Student: The target is chalcone synthase from Euphyllophyta, a plant enzyme of flavonoid biosynthesis. What is the site like?

Tutor: It is mostly helical, with hydrophobic side chains bordered by many charged ones. All structures and outcomes here come from a computer model and its scoring, not from measurement.

Student: The target sequence is: MVSMEEIRKAQRAQGPATIMAIGTATPPTCVLQSTYPDFYFRVTKSEHMKELKEKFRRMCDKSTIKTRYMYLTEEILKDKPNLCAHMAPSLDERQDIAIVEVPKLGAEAATHAIKEWGQPKSKITHLVVSSINGVDMPGADYHITKLLGLSPSVKRVMMYLQEAGGTALRLAKDLAENNKGARVLVVCSEIATGTFRGPGEMHPDSLIAQALFGDGAAAVIVGSDPLFDVEKPLFEIISSSQTILPNSEGAIEAHLREAGLIVRLRKDVPELIAKHIEESLVEAFKPLGIVDWNSLFWIAHPGGPAFLDQIEEKLSLTPDKLRATRHVLSKYGNLSSACVLFILNEMRHASANITGDDLEWGVLFGFGPGLTIDTVVLHNVSN

The starting design, a 64-residue minibinder, is: SRREEYLDVLREGLQTFKSVAEDRPDLKDWAEREAKRVEKRLREDDLDPKVINEIMNILFDLLL

How does round 1, Leu63Tyr, fare?

Tutor: Leu63, in the binder's third helix, rests against target Ile208, Leu265, Lys267 and Pro270. The variant scores below the start, which remains the parent, our best design so far. The model cannot place the variant reliably, so any difficulty fitting the larger ring is conjecture.

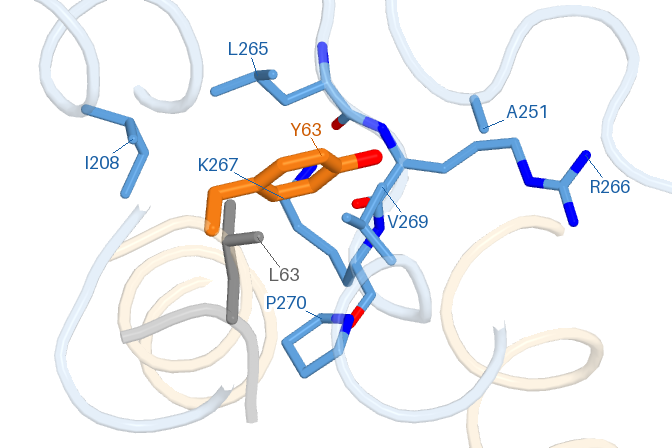
Leu63Tyr is overlaid on the parent's pose near target Ile208, Leu265, Lys267 and Pro270, with the old side chain gray, the new orange and the target blue. Throughout, dashed lines are the polar contacts of just the one model drawn; the text goes by what most predictions agree on, which may be fewer bonds.

Student: What about round 2, Glu34Met + Leu63Val?

Tutor: Binder Glu34, in the second helix, has no consistent target contact, while Leu63 has those four partners. The score is essentially unchanged, and the parent stays. Met34 finds no steady partner either, and Val63 keeps all but target Ile208, suggesting that a smaller hydrophobic residue is tolerable here.

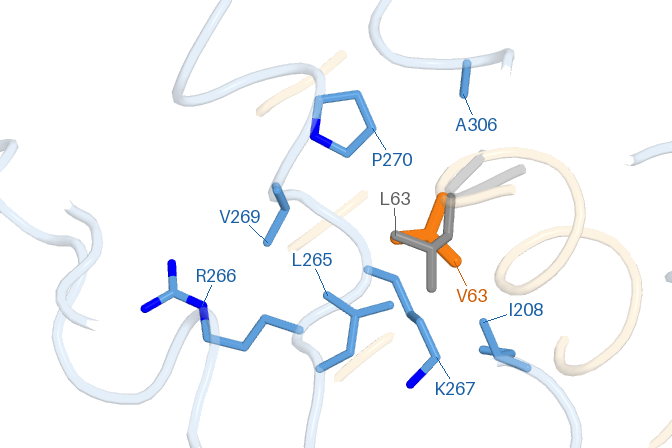
Leu63Val is shown with target Ile208, Leu265, Lys267 and Pro270.

Student: And round 3, Arg2Gly + Leu62Lys?

Tutor: Arg2, in the binder's first helix, leans on target Met202; Leu62, in the third, only grazes target Lys267, Pro270, Glu271 and Ala306. Predicted binding is weaker, so both mutations are dropped. No dependable pose emerges. Glycine may loosen the helix, or lysine may repel target Lys267.

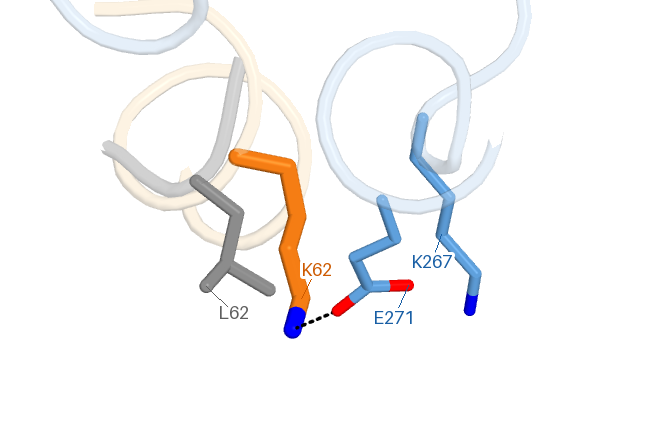
Leu62Lys is shown beside target Lys267 and Glu271.

Student: What does Met56Glu do in round 4?

Tutor: Met56, in the binder's third helix, touches target Pro204. The variant is superior by the score and becomes the parent. Glu56 keeps that contact and adds a salt bridge to target Lys55, so charge pairing probably helps.

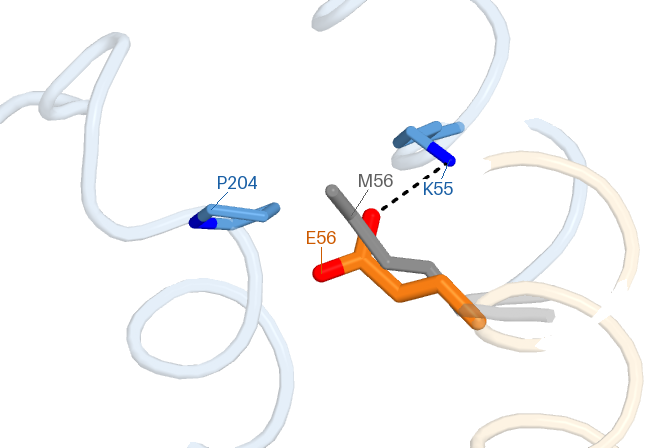
Met56Glu appears with target Lys55 and Pro204.

Student: How about round 5, Leu62Lys + Leu64Pro?

Tutor: Binder Leu62 is peripheral, but the terminal Leu64 nestles against target Met59, Lys62, Ile208 and Leu212, and shares a backbone hydrogen bond with target Ala306. Predicted binding is far weaker, and the parent stays. The pose is uncertain. Proline lacks an amide hydrogen and leucine's reach, which could disrupt this anchor, though Leu62Lys may share the blame.

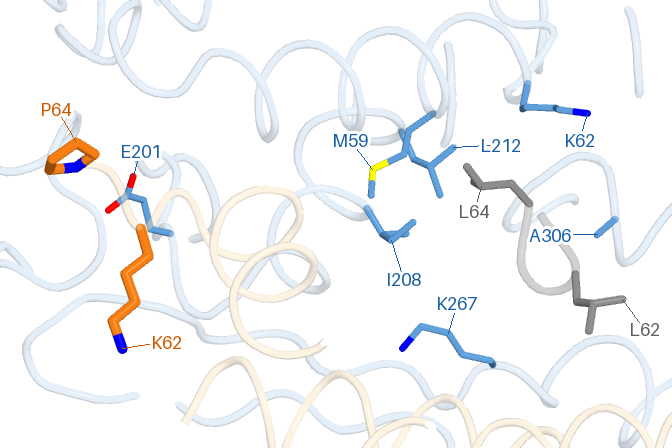
Leu62Lys + Leu64Pro is overlaid on the parent's pose near target Met59, Ile208, Leu212 and Ala306.

Student: What happens in round 6, Asp23Val + Leu63Tyr?

Tutor: Asp23, in the binder's first helix, contacts target Lys275, and Leu63 occupies its hydrophobic patch. This pair scores far above the parent and replaces it. Val23 touches target Glu271 and Lys275, while Tyr63 keeps leucine's four partners. Binder Gln15 gains packing and a hydrogen bond with target Arg266, and binder Glu22 reaches Lys275, although Leu64 loses target Ile208.

Removing a negative charge near Glu271 may let the first helix settle. Since Leu63Tyr alone is unfavorable in round 1, its effect may depend on the surrounding sequence.

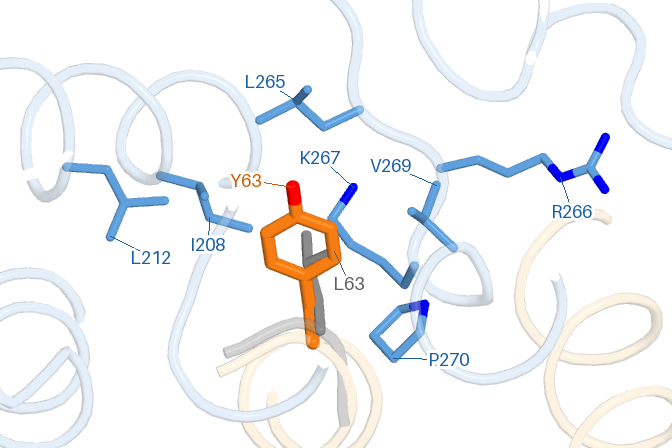
Leu63Tyr appears among target Ile208, Leu265, Lys267 and Pro270.

Student: And Glu5Tyr, in round 7?

Tutor: Glu5, early in the binder's first helix, touches target Met202. By the model, the variant is more likely to bind, and it becomes the parent. Tyr5 spans target Met202 and Pro204, plausibly covering more nonpolar surface. Binder Arg2 also regains Met202, and binder Tyr63 reaches target Phe307.

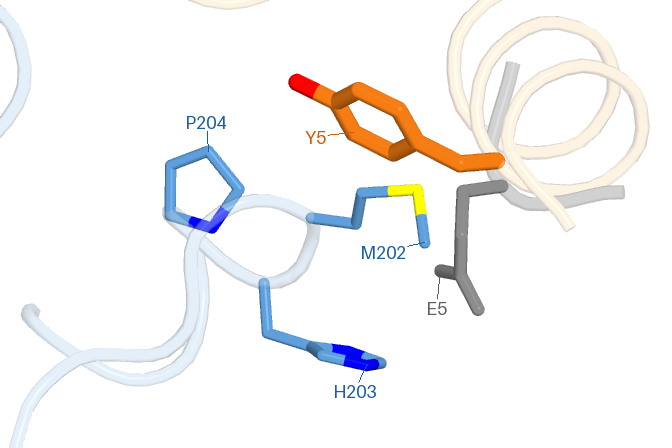
Glu5Tyr is shown with target Met202, His203 and Pro204.

Student: What comes of round 8, Glu12Gln + Arg24Gly?

Tutor: Glu12, in the binder's first helix, lies against target Arg266 and Lys267, forming a salt bridge with that lysine and a hydrogen bond to its backbone. Binder Arg24, in a loop, touches target Gln310. The variant is inferior by the score and is set aside. Gln12 hydrogen-bonds to target Asp205 and Lys267, Gly24 has no steady partner, and binder Gln15 and Glu22 lose contacts. The missing salt bridge is a plausible cause, but neither mutation is isolated.

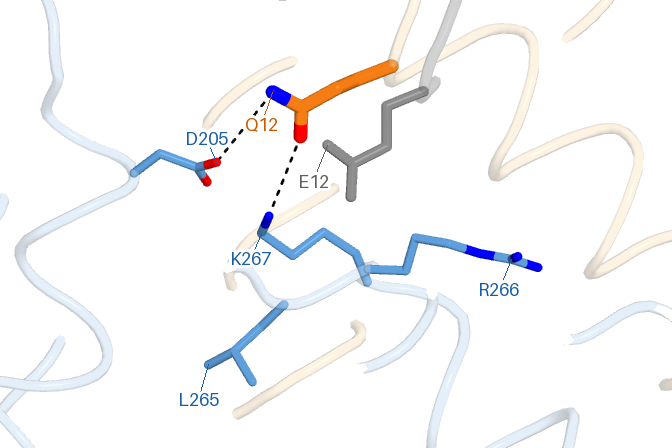
Glu12Gln appears with target Asp205, Arg266 and Lys267.

Student: How does round 9, Tyr63Val, compare?

Tutor: Binder Tyr63 now contacts target Ile208, Leu265, Arg266, Lys267, Pro270 and Phe307. Predicted binding is weaker, so tyrosine stays. Val63 reaches only Leu265 and Lys267, and binder Arg2 and Arg24 lose their contacts. In this parent, the ring apparently fills the patch better.

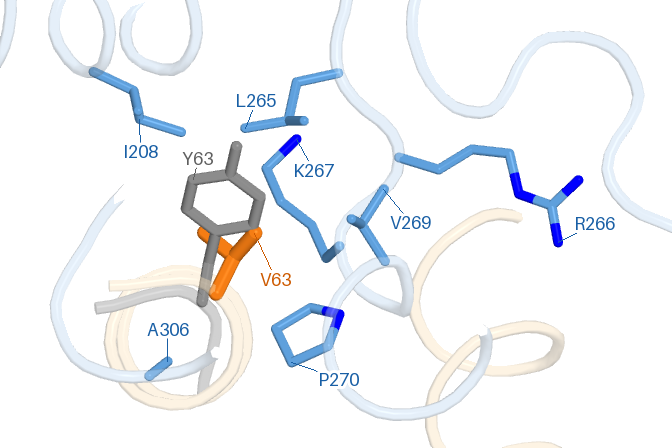
Tyr63Val is shown among target Ile208, Leu265, Lys267 and Pro270.

Student: And round 10, Ser19Arg + Tyr63Val?

Tutor: Ser19, in the binder's first helix, hydrogen-bonds to target Asp268 and touches Glu271; Tyr63 has the same six partners. The pair scores below the parent and is dropped. Arg19 meets target Asp268 but also lies against the positive Arg266, Val63 covers less of the patch, and binder Glu12 and Gln15 lose hydrogen bonds. Repulsion may contribute, though valine alone already lowers the score.

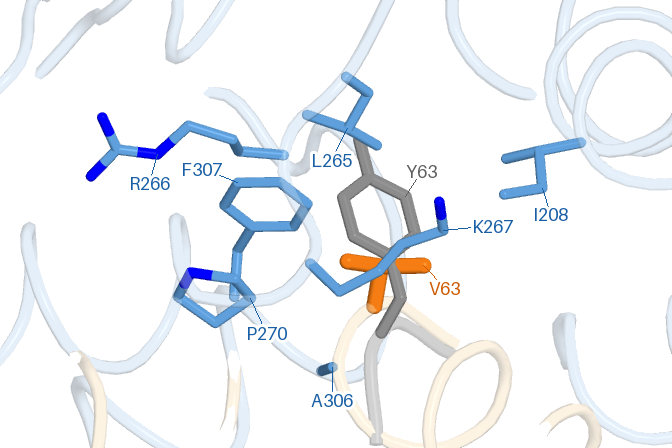
Tyr63Val appears near target Leu265, Lys267, Pro270 and Phe307.

Student: What about Leu59Trp, in round 11?

Tutor: Leu59, in the binder's third helix, rests on target Lys267. The variant is far less likely to bind, by the model, so leucine stays. Trp59 still touches Lys267, but binder Glu12 and Gln15 lose hydrogen bonds, and binder Thr16 loses target Asp268. The bulky ring may displace the first helix.

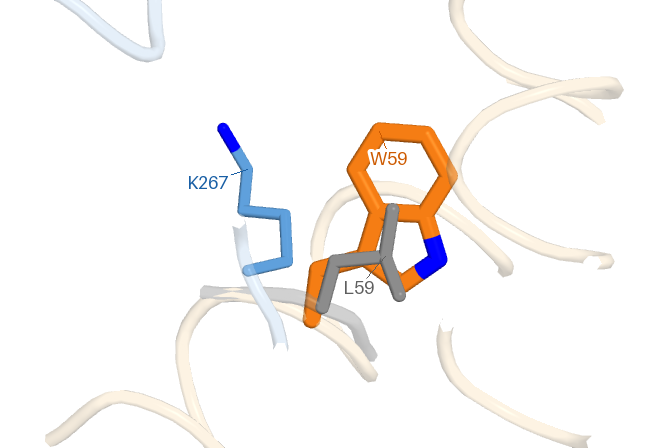
Leu59Trp is shown beside target Lys267.

Student: How does round 12, Glu22Tyr + Val23Gly, turn out?

Tutor: In the binder's first helix, Glu22 forms a salt bridge with target Lys275, and Val23 touches target Glu271 and Lys275. Predicted binding is weaker, and the parent stands. Tyr22 has no steady contact, Gly23 makes only a backbone hydrogen bond to Glu271, and binder Gln15 loses its hydrogen bond. Lost charge pairing and lost packing could both matter.

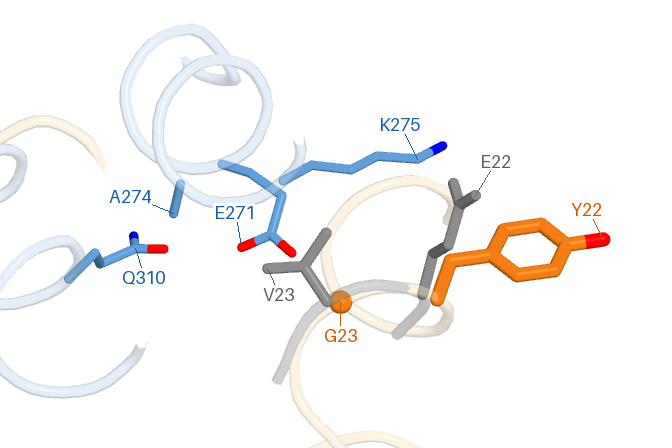
Glu22Tyr + Val23Gly appears with target Glu271, Ala274 and Lys275.

Student: And round 13, Phe60Lys?

Tutor: Phe60, in the binder's third helix, sits among target Met59, Pro204, Asp205, Ile208 and Lys267. The variant scores far below the parent and is discarded. There is no trustworthy pose to inspect, but a charge probably suits this largely nonpolar spot poorly.

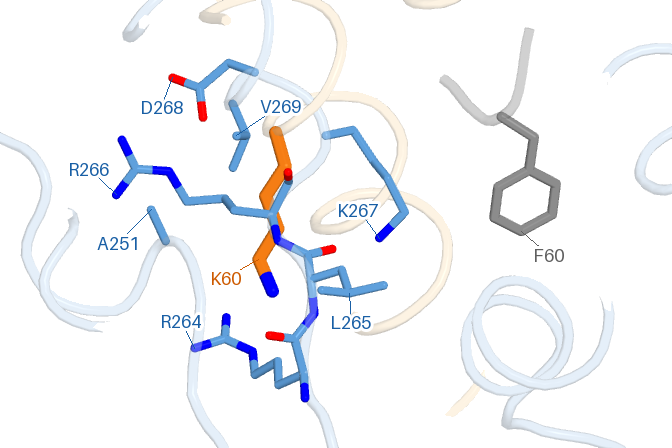
Phe60Lys is overlaid on the parent's pose, with target Leu265, Arg266 and Lys267 drawn.

Student: What does Tyr5Phe + Val23Tyr do in round 14?

Tutor: Binder Tyr5 covers target Met202 and Pro204, while Val23 meets target Glu271 and Lys275. The pair is far inferior by the score and is not kept. Both replacements retain those partners, but binder Glu22 loses Lys275, and binder Arg24 gains a salt bridge to Glu271. Tyr23 may crowd its neighbor, or the hydroxyl at position 5 may matter; the contacts don't fully explain so large a drop.

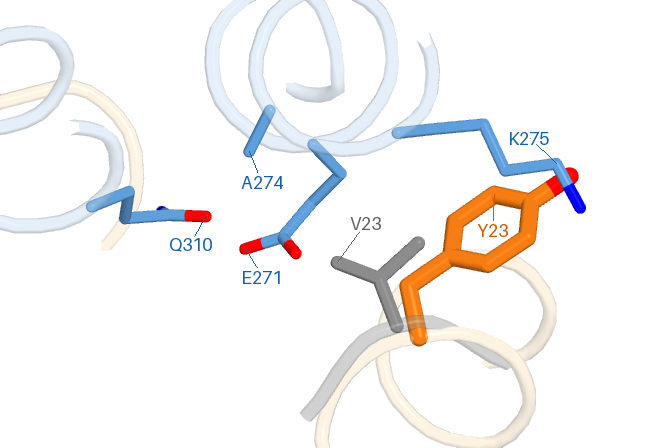
Val23Tyr is shown with target Glu271, Ala274, Lys275 and Gln310.

Student: Which design ranks highest overall?

Tutor: The one from round 7, carrying Glu5Tyr + Asp23Val + Met56Glu + Leu63Tyr. It scores far above the start, with a confidently predicted interface. Its sequence is: SRREYYLDVLREGLQTFKSVAEVRPDLKDWAEREAKRVEKRLREDDLDPKVINEIENILFDLYL

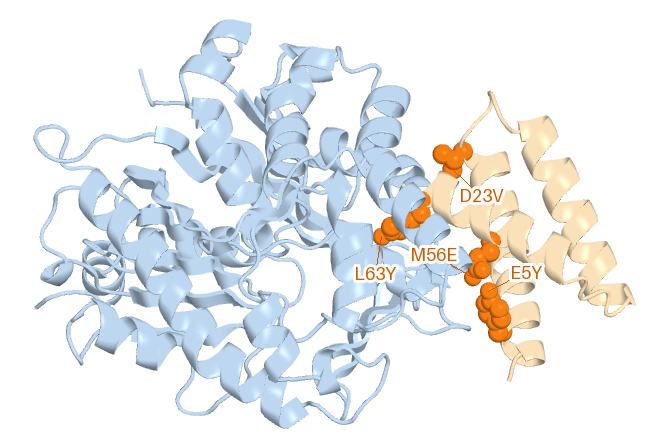
The whole complex shows the target in pale blue and the binder in pale orange, with side chains that differ from the start as orange spheres.

Student: So what does this target want from a binder?

Tutor: The predictions favor a hydrophobic anchor of binder Phe60, Tyr63 and Leu64 around target Met59, Ile208, Leu212 and Leu265, with tyrosine preferred only in the later sequence context. They also favor glutamate at binder position 56, although its salt bridge is absent from the best design.

Along the binder's first helix, they favor Tyr5 over target Met202 and Pro204. Acidic Glu12 and Glu22 facing target Lys267 and Lys275, a small polar Ser19 and a compact Val23 also look useful, though that evidence comes from paired mutations.

They disfavor lysine at binder position 60 and tryptophan at 59. Less certainly, they argue against lysine at 62, proline at 64, and either glycine or tyrosine at 23.